# Minibinder designs against TAGGR_1380

The target was the bacterial UPF0102 protein TAGGR_1380.

Target sequence: MGRIDTGKEGEKLAIDYLLARGYKILEKNFRTNFGEIDIIAKHGKYIVIIEVKRRISENFGSPEIAVNQRKQEKLKKLALYYLCKLGKDYPVRFDVIAIKDKQIVHIENAFY

Starting binder sequence: MDELDISEDEFLEMLDALQSGNPDAARRLVRRVARRSRGGRKRFALVRRLLRRYVRRFRRRER

Predicted complex (target, then binder):
């Protein structure tokens, strides 16, 4: 049983949260043959790469919110690919949106 | 649309070349991609800068 944040529902909550805070959504479920990004957004001068953590079973300070190093490397590679396709040199930020029972925690600059 | 005409395989090939310490192979691929794109000289310089920025960050993380 997915709690209240099945894949599609969790993504919608994250998108609504971001839109309410002035983000522009550029891509949803950006997929390549070497990985995927949940949400790509623009906020101020930044291209923001967002990992949505769903089905959080513990408090938001738990290890479940962390993005492991392998995923971090994949997201950095994907971010570079996206910038190459855009043909523009934006600063990039990596964020996590964690969702537990309709509650959202947005961690800006979750990793570098 | 102002996107560069770069395939996923070409991107992976470029990145692999850089990570393997073969910047000349990476430059050749970037040049080929840039020639296919409108405004190629400007886009070539941009892609080169992006790849160099990625390599520098990648190396610093190995400390």
């Amino acid at each position: 049983m997915g709690r209240i944040d099945t894949g599609k529902e969790g993504e919608k909550l994250a998108i609504d949260y971001l839109l309410a805070r002035g983000y522009k959504i550029l891509e949803k479920n950006f997929r390549t043959n070497f990985g995927e990004i949940d949400i790509i957004a623009k906020h101020g001068k930044y291209i923001v790469i967002i990992e949505v953590k769903r089905r959080i079973s513990e408090n938001f300070g738990s290890p479940e919110i962390a993005v492991n190093q392998r995923k971090q490397e994949k997201l950095k590679k994907l971010a570079l690919y996206y910038l190459c396709k855009l043909g523009k040199d934006y600063p990039v930020r990596f964020d996590v949106i964690a969702i537990k029972d309709k509650q959202i925690v947005h961690i800006e600059n979750a990793f570098y | 649309m102002d996107e560069l005409d770069i395939s996923e395989d070409e991107f992976l090939e470029m990145l692999d070349a850089l990570q393997s310490g073969n910047p000349d192979a990476a430059r050749r691929l970037v040049r080929r991609v840039a020639r296919r794109s409108r405004g190629g000289r400007k886009r070539f310089a941009l892609v080169r800068r992006l790849l160099r920025r990625y390599v520098r960050r990648f190396r610093r993380r190995e400390r």

All structures and binding effects here were computed and would need confirming by experiment.

Design 1. R57->E reversed a charge in binder helix 3, where the arginine had only grazed target Y112. The predictions suggested that the binder may well bind just as before. E57 made no lasting contact, though binder F58 now met target F94. Position 57 was probably too peripheral for its charge to matter, and the parent sequence was retained.

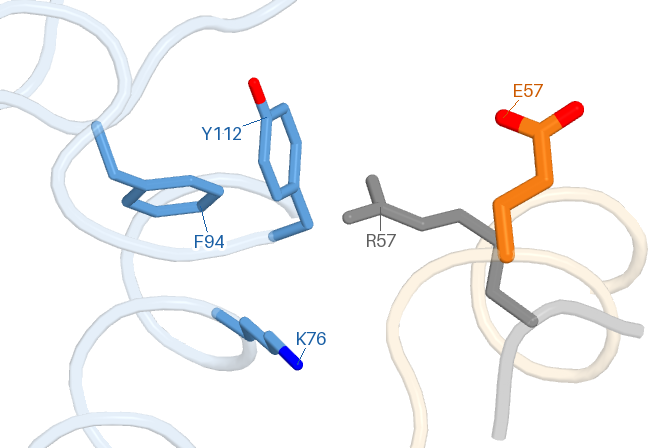
R57->E near target K76, F94 and Y112, with the old side chain gray, the new one orange and target residues blue. Only one of the repeated predictions is pictured each time, with dashes for its possible hydrogen bonds; only those that persist from model to model count as bonds in the text.

Design 2. F11->G removed a ring in binder helix 1 that had rested against target F34, K77, L80, Y81 and C84. The predicted grip on the target loosened sharply, and the change was dropped. The binder could no longer be placed reliably. Glycine presumably left this largely hydrophobic patch uncovered, and may also have destabilized the helix.

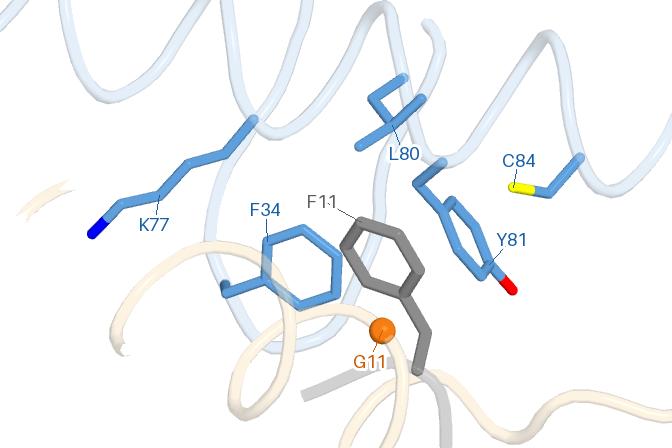
F11->G with target F34, K77, L80, Y81 and C84.

Design 3. F11->V put a small, branched side chain in place of the same ring. The variant was modelled as a compromised binder and set aside. Its position on the target was uncertain. Valine is hydrophobic, but was probably too short to reach from target F34 across to L80 and C84.

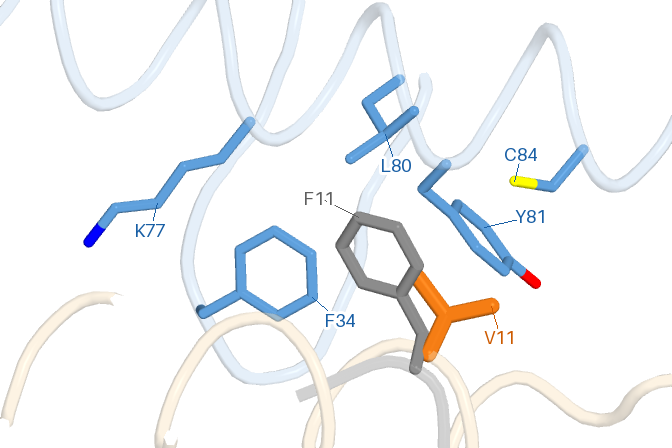
F11->V beside target F34, K77, L80, Y81 and C84.

Design 4. F11->I offered that patch a slightly larger aliphatic side chain. With this change, the binder was expected to bind far less avidly, so F11 stayed. Again no dependable complex emerged. Isoleucine fared worse than valine despite its extra carbon, suggesting that the site needed the broad, flat shape of a ring more than added hydrophobicity.

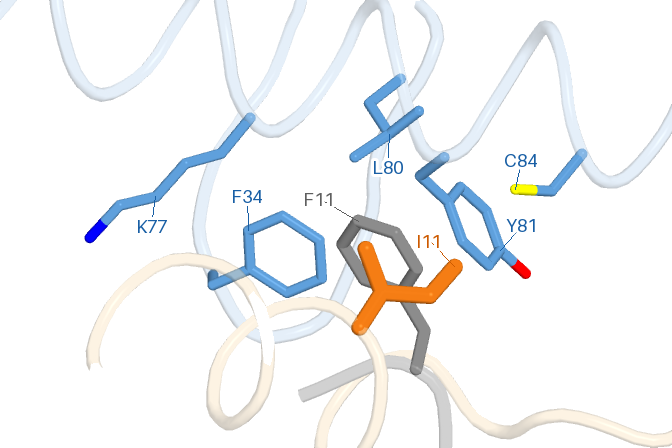
F11->I among target F34, K77, L80, Y81 and C84.

Design 5. E8->Q neutralized a helix 1 residue that lay against target T32, N33, F34 and Y81 and hydrogen-bonded to N33, including its backbone. The computed grip neither tightened nor loosened, and the parent sequence stood. Q8 preserved all these contacts. Shape and hydrogen bonding, which glutamine could supply, apparently mattered more here than negative charge.

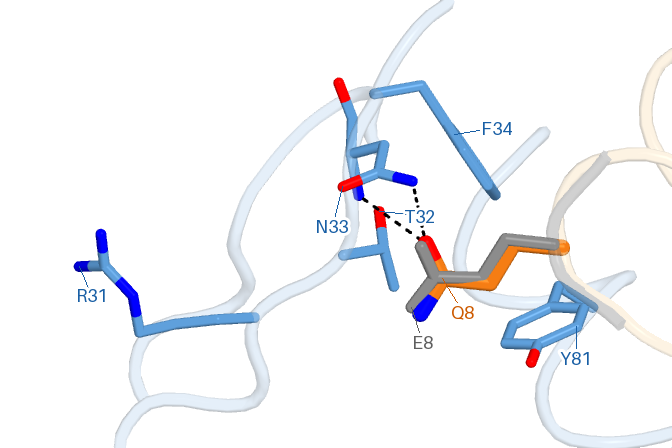
E8->Q with target R31, T32, N33, F34 and Y81.

Design 6. E3->K reversed a charge in the binder's N-terminal loop, which leaned on target K85. The variant behaved in the predictions as the equal of the parent sequence and was not adopted. K3 leaned on K85 too. The glutamate had formed no salt bridge there, so the contact was probably indifferent to charge.

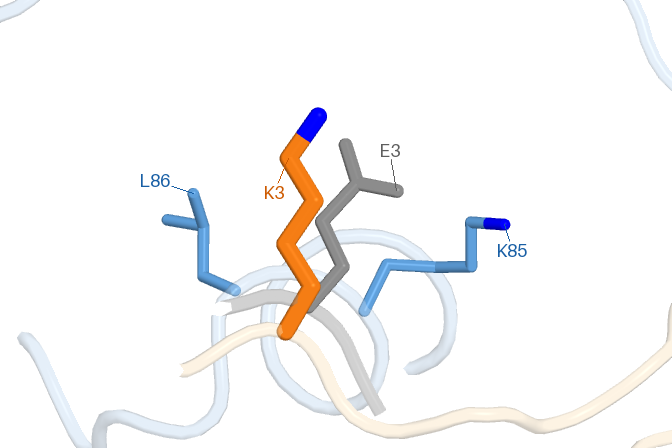
E3->K beside target K85 and L86.

Design 7. R43->F + L46->M altered helix 3, where R43 had brushed target L86 and G87, and L46 had rested on the target's G87, K88 and D89 loop. With both changes, the binder was predicted to bind about as before, and neither was kept. M46 covered the same loop, F43 found no stable partner, and binder E3 lost touch with target K85. Methionine seemed an adequate substitute for leucine, while the new ring had little to bury itself against.

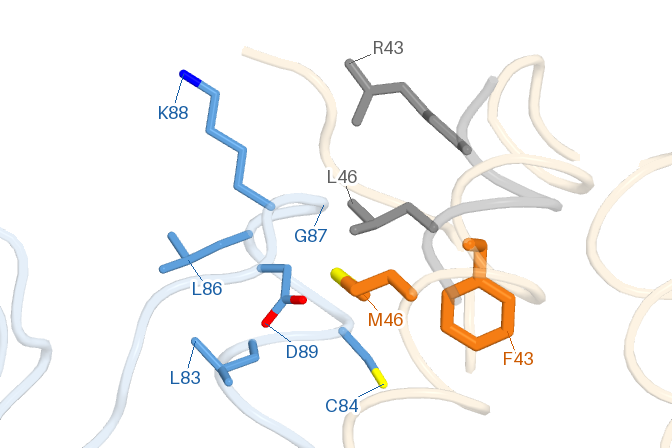
R43->F + L46->M near target L83, C84, L86, G87, K88 and D89.

Design 8. L4->V + L46->N replaced two binder leucines. L4, in the N-terminal loop, had touched target C84 and formed a backbone-to-backbone hydrogen bond with K85, while L46 lay on target G87, K88 and D89. The modelled grip tightened, and this design became the parent sequence. V4 kept the backbone bond and now rested on K85. N46 hydrogen-bonded to the backbone of G87, and binder R43 also settled against that glycine. A small polar side chain plausibly suited the exposed loop backbone, but the gain could not be assigned to either change alone.

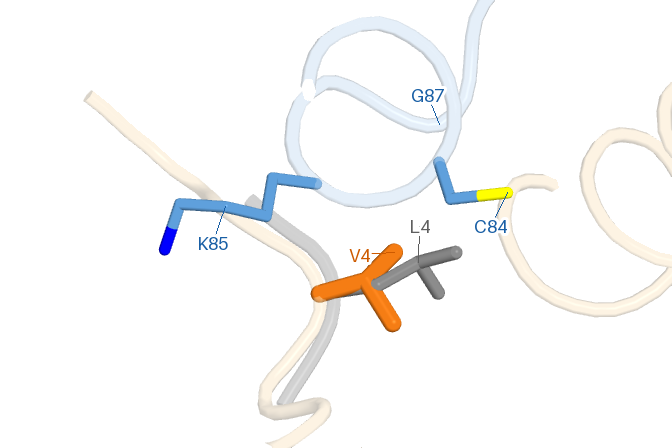
L4->V with target C84, K85 and G87.

Design 9. E8->R + E62->L replaced the binder glutamate bonded to target N33 and another, at the end of helix 3, that had no regular target contact. The variant was predicted to be a severely compromised binder and was discarded. No trustworthy binding arrangement was found. The long, positive arginine may have fitted poorly where glutamate and glutamine had both served, though a contribution from L62 could not be excluded.

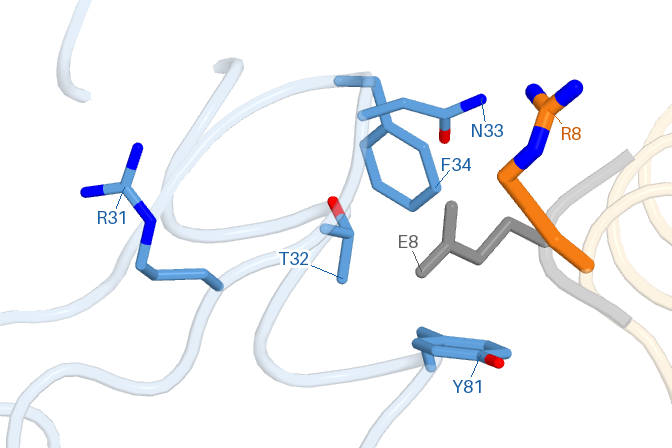
E8->R near target R31, T32, N33, F34 and Y81.

Design 10. L12->F enlarged a helix 1 side chain that sat against target F34. The calculations indicated that the binder may well bind much less avidly, so L12 remained. The model could not settle on a placement for the binder. A rigid ring may have crowded the space beside target F34 and disturbed the neighbouring binder F11.

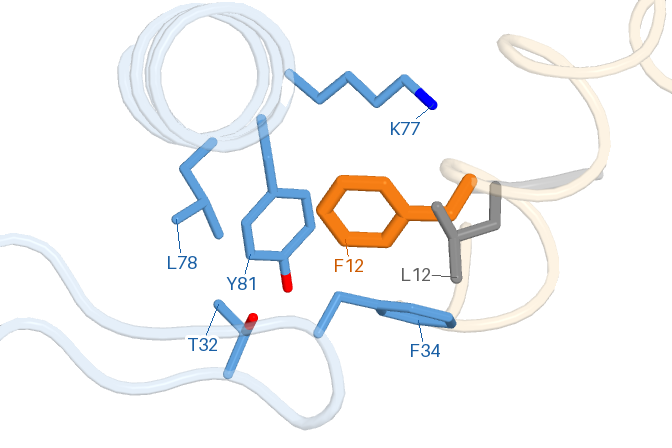
L12->F with target T32, F34, K77, L78 and Y81.

Design 11. N46->E replaced the helix 3 asparagine that touched target G87 and hydrogen-bonded to its backbone. The predicted grip was essentially unchanged, and N46 was retained. E46 still touched G87 but made no hydrogen bond. Binder L50 gained contact with target C84, while binder E3, R43 and V47 lost theirs with K85, G87 and C84, respectively. The asparagine's bond therefore appeared dispensable, which cautioned against crediting it for design 8.

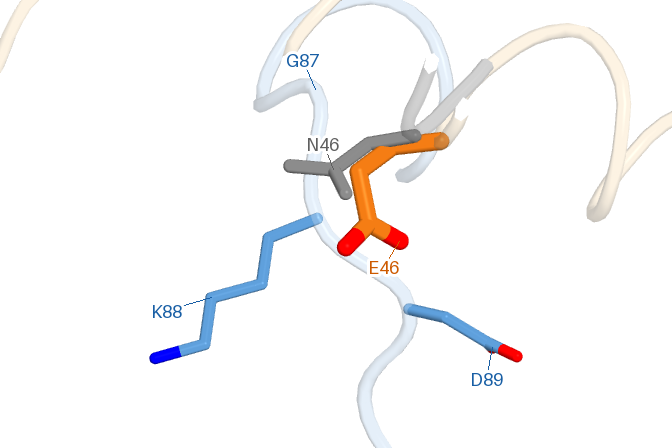
N46->E beside target G87, K88 and D89.

Design 12. V47->R put a long, charged side chain in helix 3 where valine had nestled against target C84. The variant came out as a weaker predicted binder and was not carried forward. R47 touched C84 and G87 and hydrogen-bonded to the C84 backbone, but the binder shifted. Binder I6, L12 and Y54 picked up contacts, while F11 left target C84, V4 no longer lay on K85, and I6 lost its backbone bond to Y81. Making room for arginine probably cost more than its new bond returned.

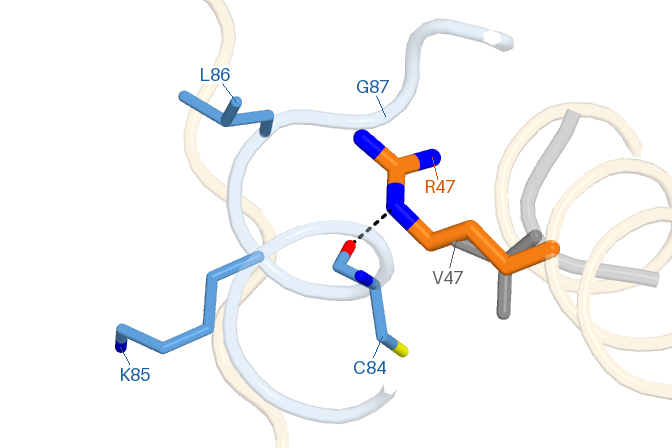
R47->R's site was drawn for the change V47->R, with target C84, K85, L86 and G87.

Design 13. R48->L removed a positive charge from a helix 3 position with no persistent target contact. With this change, the binder was predicted to bind far more avidly, and the design became the parent sequence. L48 also stayed clear of the target. Elsewhere, binder I6 met target K85, E8 gained a backbone hydrogen bond to Y81, N46 reached K88, and E3 lost K85. These small adjustments did not readily explain so large an effect. Leucine may have steadied the binder's fold or eased repulsion within its arginine-rich helix.

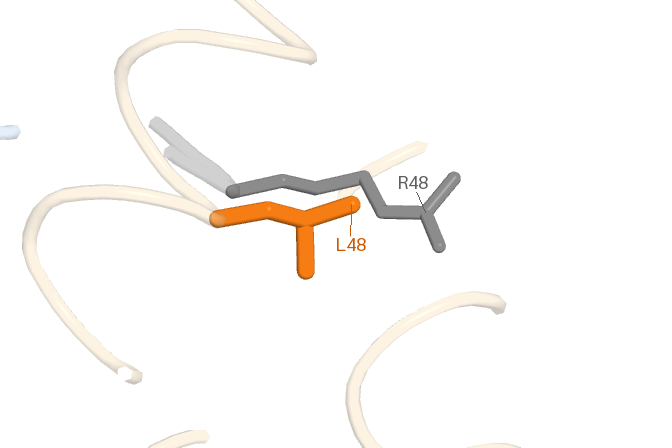
R48->L, with no target residue close enough to be drawn.

Design 14. V4->E + I6->F changed two residues near the binder's N-terminus. Both had rested on target K85, with V4 bonded to its backbone and I6 making a backbone hydrogen bond to Y81. The computed grip loosened, and both changes were dropped. E4 disengaged from the target, and F6 lay on Y81 and C84 without the hydrogen bond. Binder E8 lost its F34 contact and its bond to Y81. Binder R43 moved from near target K88 to bond with the K85 backbone, while R61 approached the like-charged K76. The lost bonds along the loop were a likely cause, though the two changes could not be separated.

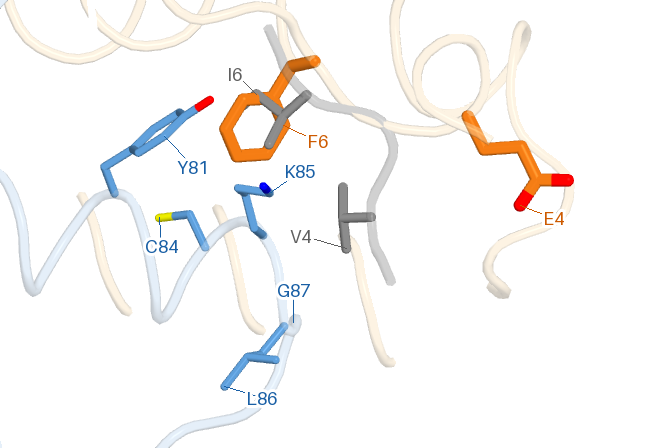
V4->E + I6->F with target Y81, C84, K85, L86 and G87.

Design 15. V4->Q + F11->M replaced the binder valine on target K85 and the ring on target F34, K77, L80, Y81 and C84. The variant was modelled as a badly compromised binder, and the parent sequence stood. Its docking was too uncertain to show contacts. Given the earlier changes at position 11, losing the ring was the likelier cause, but Q4 may have contributed.

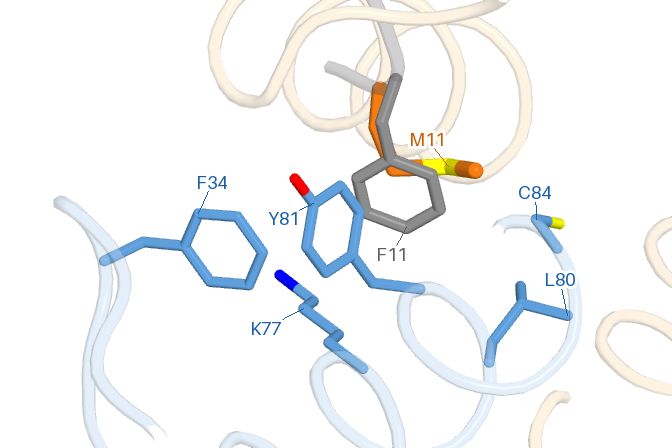
F11->M among target F34, K77, L80, Y81 and C84.

Design 16. D24->G + F58->E changed a helix 2 aspartate with no sustained target contact and a helix 3 ring that had skimmed target E73. With this pair, the binder was expected to bind more avidly, and both changes were kept. G24 made no lasting contact, and E58 lightly touched target K76. Binder R43 moved away from the like-charged target K88, although R61 came close to K76. Glutamate may have suited the nearby lysine and the binder's own arginines, but no salt bridge to the target appeared and neither change was tested alone.

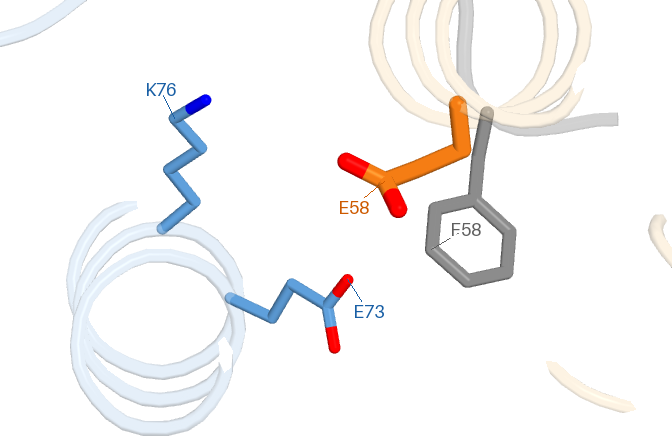
F58->E near target E73 and K76.

Design 16 was the best overall, with far stronger predicted binding than the starting binder. It carried L4->V + D24->G + L46->N + R48->L + F58->E.

Final binder sequence: MDEVDISEDEFLEMLDALQSGNPGAARRLVRRVARRSRGGRKRFANVLRLLRRYVRRERRRER

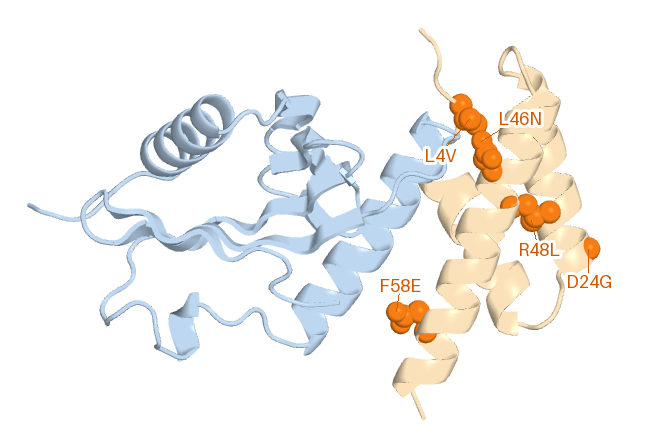
The final complex, with the target pale blue, the binder pale orange and side chains that differed from the start as orange spheres.

Against this target, the predictions favored phenylalanine at binder position 11, covering target F34, K77, L80, Y81 and C84. Beside it, they favored leucine at 12 and glutamate or glutamine at 8 to hydrogen-bond with target N33. In the best model, binder V4 and I6 held target K85 and Y81 through backbone hydrogen bonds. From helix 3, a compact V47, together with L50, L51 and Y54, covered the target helix from K76 to C84, while R49 and R53 formed salt bridges with target D89.

Binder positions 3 and 57 tolerated charge reversal, and 46 accepted several kinds of side chain. The largest predicted gain came from leucine at 48, outside the interface. The predictions argued against replacing the ring at 11 with glycine or an aliphatic side chain, and against a ring at 12 or arginine at 47. Less certainly, because the changes came in pairs, they also disfavored arginine at 8 and the combination of glutamate at 4 with phenylalanine at 6.